The target is a Nudix hydrolase domain-containing protein.

Target sequence: MQGDGDGWVFDADGQRYWGRHGAAGLLLTAPLGDDVDGIAVLLQHRAVWSHQGGTWGLPGGARDSHETVEQAAVREAHEEAGIAASDLEVTDSVVTHRASSGWTYTTVIARTAHQITTVANGESAELRWVPSTSVADLPLHPGLALAWPALVDRLQF

Starting minibinder sequence: MRPLTPEEEAAVREFLALGPDGLYDYDKFLYRGIKRVDPEAAELLRTSRLTEEDAEALRRMHAAVGVIFGPRPTEEQIAELAEDIKEFIFRRAQ

The predicted pose of the binder on its target:
Amino acid sequence: MQGDGDGWVFDADGQRYWGRHGAAGLLLTAPLGDDVDGIAVLLQHRAVWSHQGGTWGLPGGARDSHETVEQAAVREAHEEAGIAASDLEVTDSVVTHRASSGWTYTTVIARTAHQITTVANGESAELRWVPSTSVADLPLHPGLALAWPALVDRLQF
Amino acid sequence: MRPLTPEEEAAVREFLALGPDGLYDYDKFLYRGIKRVDPEAAELLRTSRLTEEDAEALRRMHAAVGVIFGPRPTEEQIAELAEDIKEFIFRRAQ
Repeated sequence: MQGDGDGWVFDADGQRYWGRHGAAGLLLTAPLGDDVDGIAVLLQHRAVWSHQGGTWGLPGGARDSHETVEQAAVREAHEEAGIAASDLEVTDSVVTHRASSGWTYTTVIARTAHQITTVANGESAELRWVPSTSVADLPLHPGLALAWPALVDRLQF
Repeated sequence: MRPLTPEEEAAVREFLALGPDGLYDYDKFLYRGIKRVDPEAAELLRTSRLTEEDAEALRRMHAAVGVIFGPRPTEEQIAELAEDIKEFIFRRAQ
């Protein structure tokens, strides 16, 4: 069943954004490994035929009106990566883009006990656990690239 | 893929030039529709090895759906896209 969030929102400068009620993505973290300091984050390698294809981004999508941003990010991660809500804990939410129209993209930060095995159910070429210190070395989706410095600071204890 | 008018071609260029958050999830929405109506087309999109030229052509085909039919194409319109995708991928494999 399609949600009520599908649709464009237009900015005053002619830019359009997907999501009538904004969009949310999931920045999922896990330990790098047993007895290893540091964290890994789950990234998706976007399909080369998509807009900004071949870059790395977050699982995510349009929020439906009945959902919180946290619920939307978790639902999208389940749909795109097979991640069960019971396997993760939401710890933070950050608006990482705000359009002049009021449209927002929210990055929802969550953690898991392990680097969960994922199932690529969406258009992405793959999903990968990437050490947080290596994320900036990837060709990131421009929206994530702009947000990453602020996001990585929030992941540090 | 049917021929686009010059006006539609210009609109496709503008559509593809949108900023990083402008089309972030529209392609995900279309892919879910394709997967629902034609799982074989969706699998071909996911698994085919594509040159950059092929990827660009597919990006234009997806953008054309948004230009011609707007944000909520019908299942029939998505099925037409799915058939065009299969024909494109199959032809280049020849």

All structures here are computed, and every effect on binding is a prediction that no experiment has tested.

## Round 1

What happens if the binder takes G to L at position 22, K to Y at position 28 and L to I at position 50? G22 grazes target R16, Y17 and W18, and L50 rests on target V48. K28 forms a salt bridge with target E80 and hydrogen bonds to Q44 and the G60 backbone.

Predicted binding is far weaker, and the starting design remains the parent sequence. No reliable bound arrangement emerges. Losing the lysine's charge beside an acidic patch is a plausible cause, though any of the mutations could contribute.

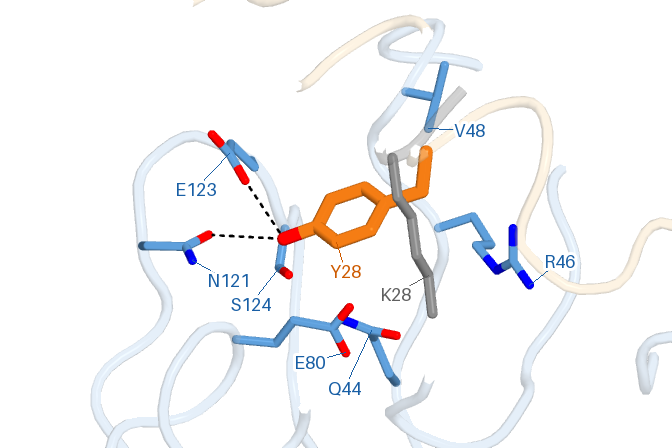
K to Y at position 28, with the old side chain gray, the new one orange and target residues, including Q44, E80 and E123, blue. These views use one predicted model apiece and draw its polar contacts as dashes; some don't hold up in repeat predictions, and the text doesn't count them.

## Round 2

Binder L18 lies against target R16, while binder D27 touches target S50 and hydrogen bonds to the H51 backbone. What would you expect from L to F at position 18 with D to K at position 27?

The pair is predicted to impair binding greatly and is dropped. The complex cannot be modeled with confidence, so added bulk and reversed charge both remain suspects.

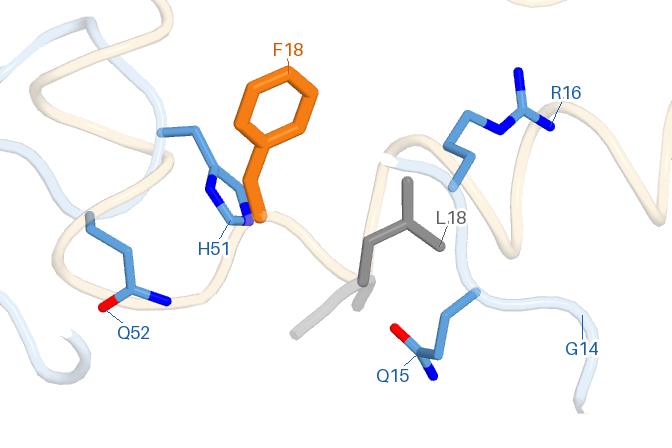
L to F at position 18, overlaid on the parent's pose near target Q15, R16 and H51.

## Round 3

How about A to R at position 11, H to F at position 62 and G to V at position 66? Of these binder residues, only H62 has a steady partner, target W49.

Predicted binding is about the same, so the parent sequence stays. F62 still meets W49, V66 reaches target W8, and R11 finds no lasting contact. Elsewhere, new salt bridges may offset lost backbone hydrogen bonds.

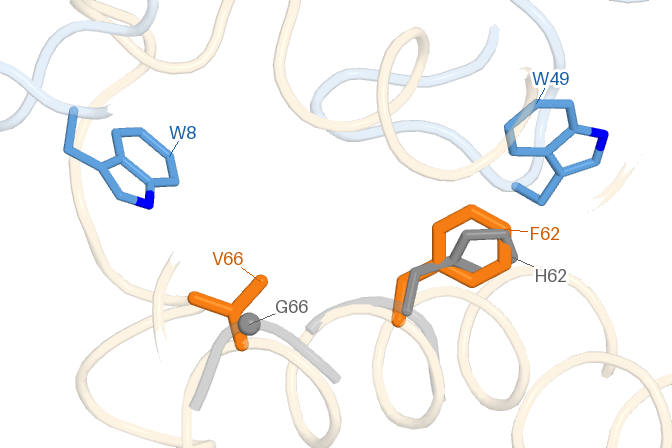
H to F at position 62 and G to V at position 66, with target W8 and W49.

## Round 4

In the binder's fourth helix, A55 sits against target V48. What does A to M at position 55 do?

It is predicted to impair binding severely, and alanine stays. No dependable placement of the binder is found, but this lone mutation suggests that a long side chain fits poorly beside V48.

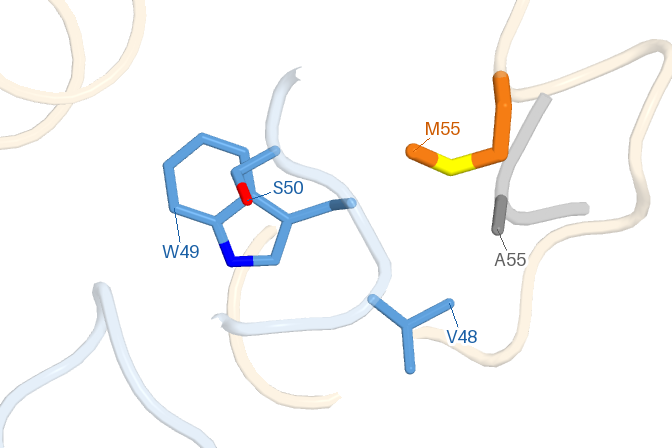
A to M at position 55, beside target V48, W49 and S50.

## Round 5

Binder D21, in a loop, contacts target Y17 and hydrogen bonds to target H97. What follows from D to Y at position 21?

Predicted binding is far stronger, and this becomes the parent sequence. Y21 lies against the same residues, although the hydrogen bond disappears, as does a salt bridge from binder R72 to target D6. A broad ring probably suits these aromatic neighbors better than a small charged group, which is costly to shield from water.

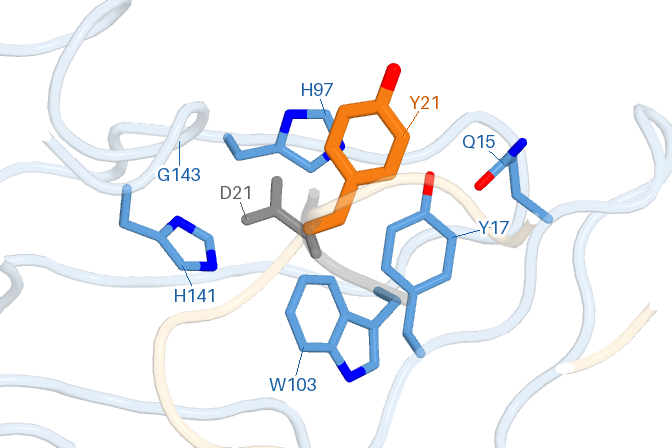
D to Y at position 21, among target Y17, H97, W103 and H141.

## Round 6

In the binder's second helix, D25 skims target W18, and D27 meets target S50 and H51. What if we make D to Q at position 25 and D to N at position 27?

These mutations are predicted to impair binding greatly, and neither is kept. Q25 contacts target W18 and G61, and N27 preserves the old interactions, so contacts offer little explanation. The lost negative charge may matter, perhaps near target R46.

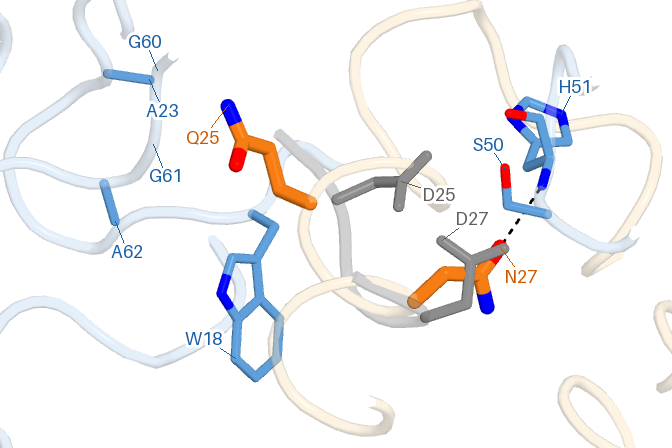
D to Q at position 25 and D to N at position 27, with target W18, S50, H51 and G61.

## Round 7

Binder A55 still touches target V48. How does A to M at position 55 fare now that the parent sequence carries Y21?

Predicted binding is weaker, so alanine stays again. M55 reaches target V48 and W49, while binder L50 loses contact with V48. The longer side chain may be crowding out its neighbor.

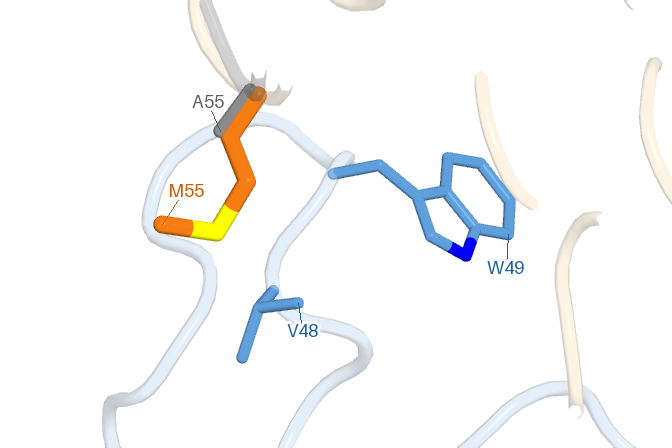
A to M at position 55, with target V48 and W49.

## Round 8

Binder Y21 rests on target Y17 and H97, binder Y26 on target W8 and W18, and binder G66 just reaches W8. What comes of Y to P at position 21, Y to A at position 26 and G to P at position 66?

The set makes predicted binding far weaker and is discarded. There is no trustworthy complex to inspect. Removing the rings probably sacrifices aromatic packing, and proline could also distort the fourth helix.

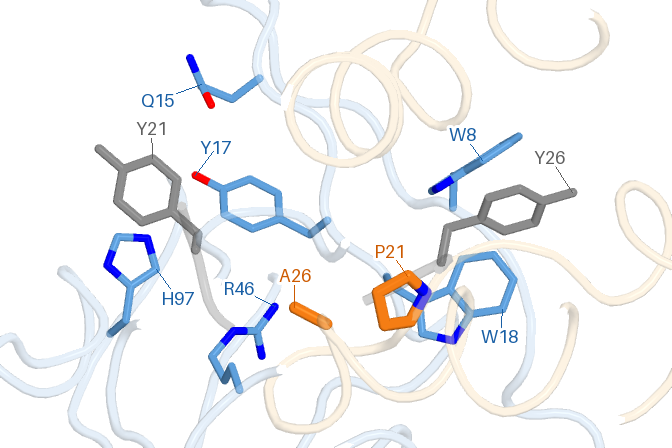
Y to P at position 21 and Y to A at position 26, overlaid on the parent's pose near target W8, Y17, W18 and H97.

## Round 9

Binder F29 leans on target D6 and W18. What is the effect of F to L at position 29?

Predicted binding is essentially unchanged, and the mutation is not adopted. L29 touches the same residues, suggesting that a nonpolar side chain can serve here without being aromatic.

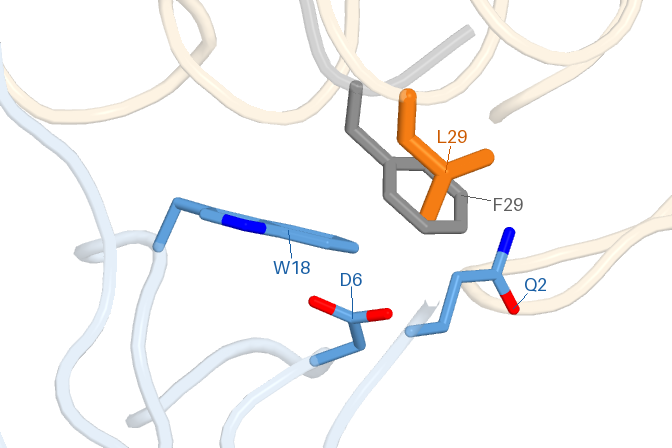
F to L at position 29, near target Q2, D6 and W18.

## Round 10

Binder L50 contacts target V48 and W49. Binder R59 runs along target W49 and S50 and hydrogen bonds to the V48 backbone. Where do L to M at position 50 and R to Q at position 59 lead?

They leave predicted binding much as it was, and the parent sequence stands. M50 keeps the same partners, while Q59 keeps its packing and bonds to the target S50 backbone instead. One hydrogen bond may be substituting for another.

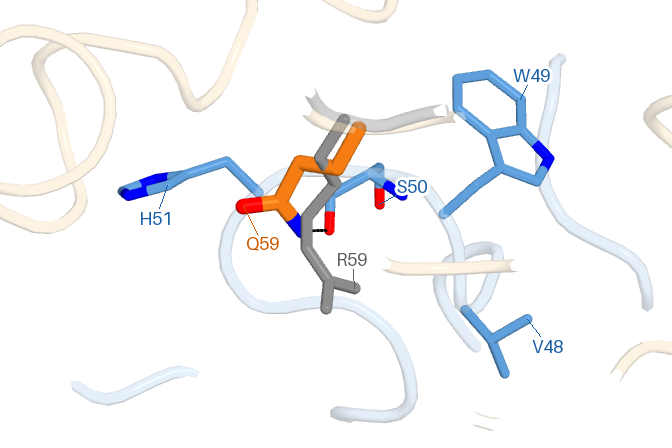
R to Q at position 59, alongside target V48, W49, S50 and H51.

## Round 11

What about L to P at position 23, D to E at position 27 and P to E at position 71? In the binder, L23 has no steady partner, D27 meets target S50 and H51, and P71 lies against target W8 and W18.

Together they are predicted to improve binding, and all three enter the parent sequence. P23 and E27 both rest against target H51, with E27 retaining the backbone hydrogen bond. E71 gains a salt bridge with target R20 and a hydrogen bond to the W8 backbone. These polar links offer a likely explanation, but no mutation is tested alone.

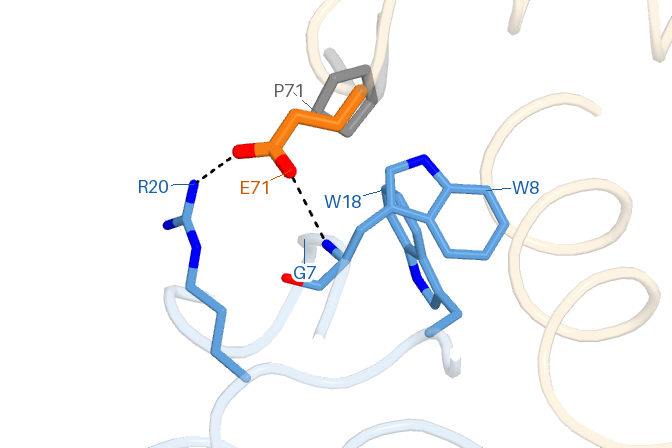
P to E at position 71, with target G7, W8, W18 and R20.

## Round 12

Binder Y31 touches target W49, G122 and E123, binder L58 also touches W49, and binder E71 pairs with target R20. How does the design respond to Y to F at position 31, L to R at position 58 and E to D at position 71?

Predicted binding is weaker, and the parent sequence is retained. F31 loses W49, R58 still contacts it, and D71 keeps the salt bridge. Poorer nonpolar cover around W49 may be responsible, though the shorter acid cannot be excluded.

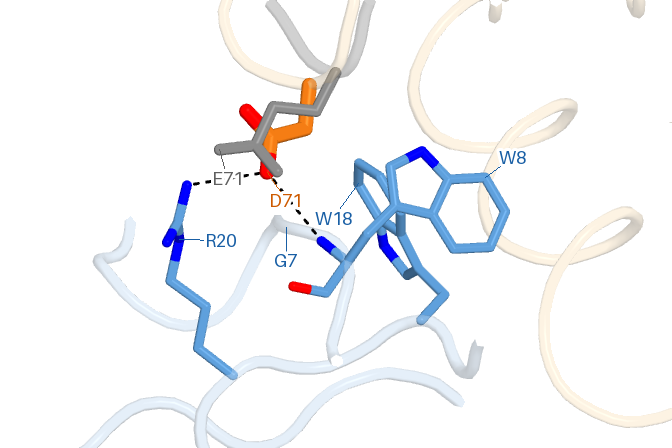
E to D at position 71, near target G7, W8, W18 and R20.

## Round 13

Binder D25 sits against target W18, and binder L58 against target W49. What do D to N at position 25 and L to I at position 58 bring?

There is little change in predicted binding, and neither is carried forward. Both contacts persist, N25 adds target G61, and binder E27 gains a salt bridge with target R46. The charge at position 25 thus seems dispensable, which points to glutamine's length or the mutation at position 27 in round 6.

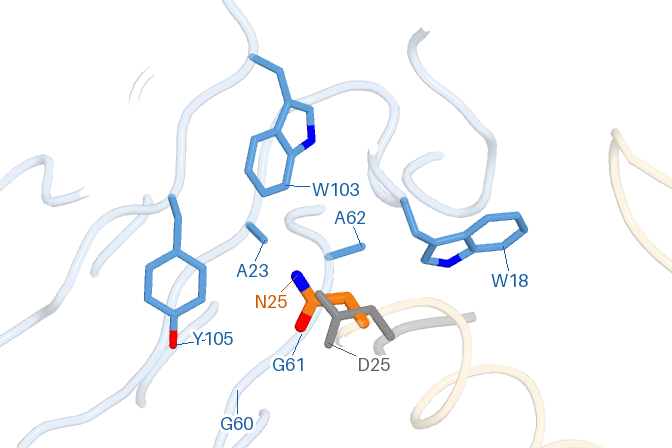
D to N at position 25, among target W18, G60, G61 and A62.

## Round 14

What would L to F at position 18, G to L at position 22 and H to S at position 62 do? Binder L18 contacts target Q15 and R16, and its backbone bonds to target H51. Binder G22 lightly brushes the target's strands around R16, and binder H62 meets target W49.

They are predicted to impair binding sharply and are rejected. F18 retains only Q15, L22 hardly reaches R16, and S62 makes just a glancing contact with W49. Bulk may shift the binder loop while serine leaves W49 less covered.

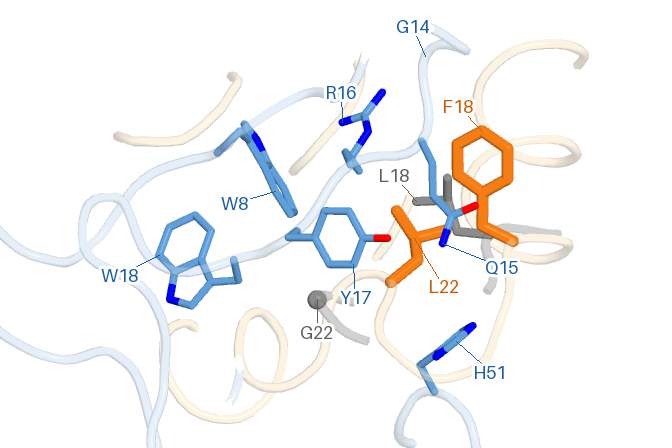
L to F at position 18 and G to L at position 22, near target Q15, R16, W18 and H51.

## Round 15

Binder F29 contacts target D6 and W18, and binder H62 contacts target W49. What happens when F to L at position 29 is combined with H to F at position 62?

Predicted binding is stronger, and both join the parent sequence. The partners are unchanged, so contacts do not explain the gain, although phenylalanine may give W49 a more hydrophobic neighbor. Each mutation appeared in an earlier neutral round, suggesting that the pairing or the newer background matters.

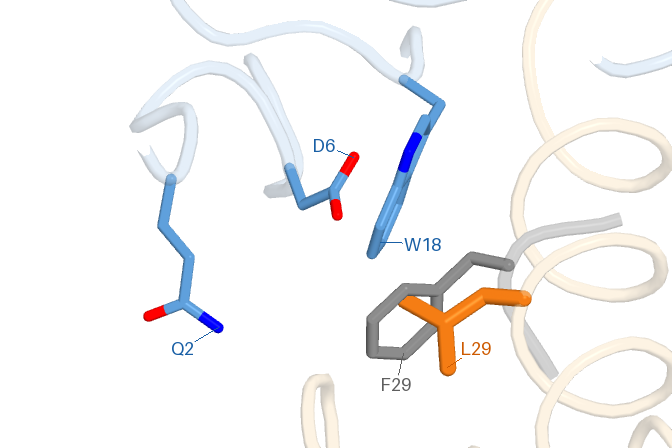
F to L at position 29, with target Q2, D6 and W18.

## Round 16

At the start of the binder's second helix, P23 rests on target H51. What do you expect from P to Y at position 23?

The mutation is predicted to impair binding, so proline stays. Y23 still touches H51, but binder Y24 loses target E123, binder L50 loses target W49, and binder R59 loses its hydrogen bond to target S50. Despite some contacts gained elsewhere, compact, rigid proline may seat the helix better.

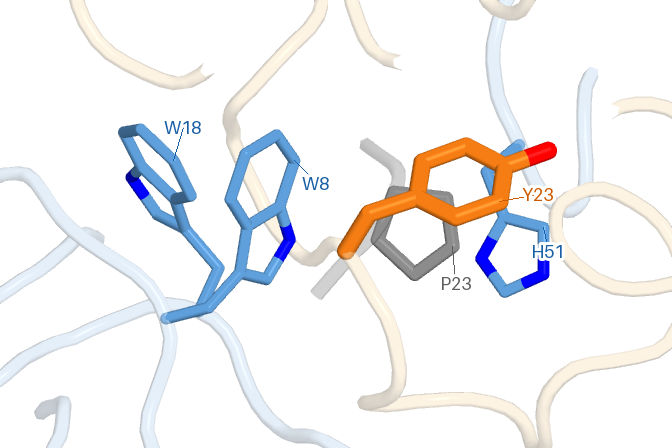
P to Y at position 23, near target W8, W18 and H51.

## Round 17

Binder P23 and E27 both meet target H51, and binder E71 pairs with target R20. What results from P to D at position 23, E to F at position 27 and E to D at position 71?

Predicted binding is much weaker, and the set is dropped. D23 gains a salt bridge with target R16 and a hydrogen bond to W8, and D71 keeps its partners. However, F27 cannot make glutamate's hydrogen bond to H51, and binder L18 and G19 lose theirs too. That loss may outweigh the gains.

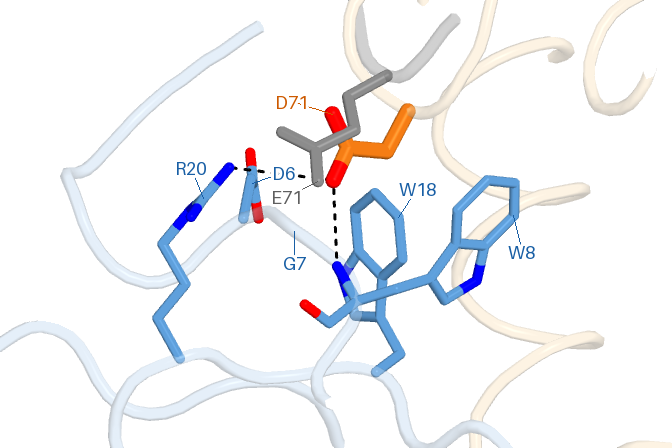
E to D at position 71, with target D6, G7, W8, W18 and R20.

## Round 18

Binder E27 hydrogen bonds to the target backbone at H51, and binder R59 does so at V48 and S50. Binder Y31 touches target W49, G122 and E123. What follows from E to Q at position 27, Y to Q at position 31 and R to F at position 59?

The combination is predicted to impair binding greatly and is not kept. All three new residues touch W49, but those hydrogen bonds vanish and Q31 loses G122. Packing alone apparently does not replace polar links to this target loop.

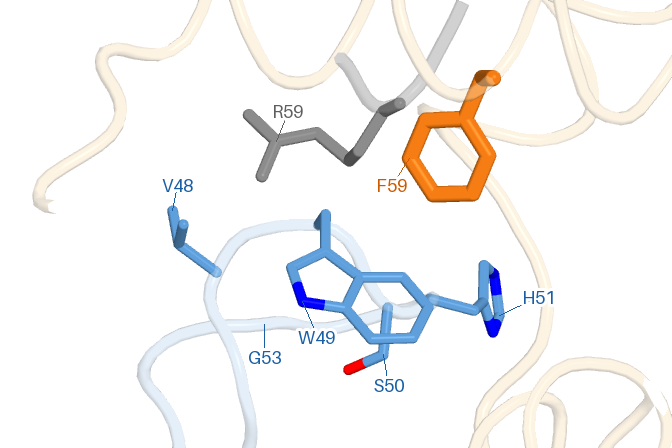
R to F at position 59, beside target V48, W49, S50 and H51.

## The resulting design

The best design comes from round 15, with predicted binding far stronger than at the start. It carries Y21, P23, E27, L29, F62 and E71.

Final sequence: MRPLTPEEEAAVREFLALGPYGPYDYEKLLYRGIKRVDPEAAELLRTSRLTEEDAEALRRMFAAVGVIFGERPTEEQIAELAEDIKEFIFRRAQ

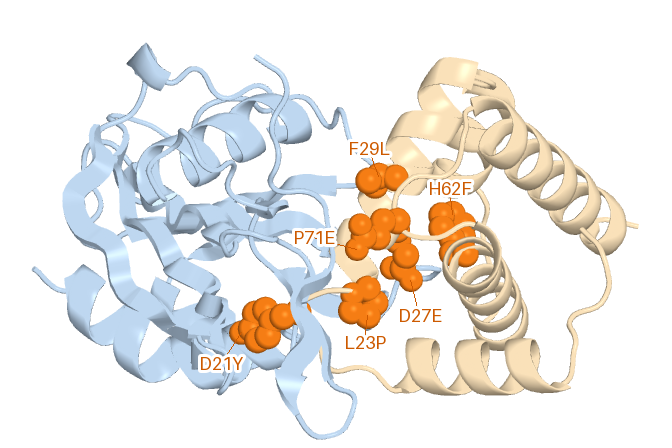
The whole final complex, with the target pale blue, the binder pale orange and side chains that differ from the start as orange spheres.

So what does this target want? Most clearly, the predictions favor an aromatic ring at binder position 21, where tyrosine finally lies among target Y17, H97, W103 and Y105. They also favor covering the target's tryptophans with aromatic or nonpolar side chains: binder Y26 at W8 and W18, L29 at W18, and Y31, L58 and F62 around W49.

The favored design has basic residues at binder positions 28 and 32, facing the target's acidic patch of E76, E79 and E80. It places glutamate at position 71 by target R20, an acid at position 27 by the target H51 backbone, and a hydrogen bond donor at position 59. These preferences are less certain, resting on modeled contacts and grouped mutations.

Single mutations favor keeping alanine over methionine at position 55 and proline over tyrosine at position 23. Grouped ones suggest avoiding extra bulk at positions 18 and 22, loss of the acid at position 27, and loss of hydrogen bonds to the target backbone from V48 to H51.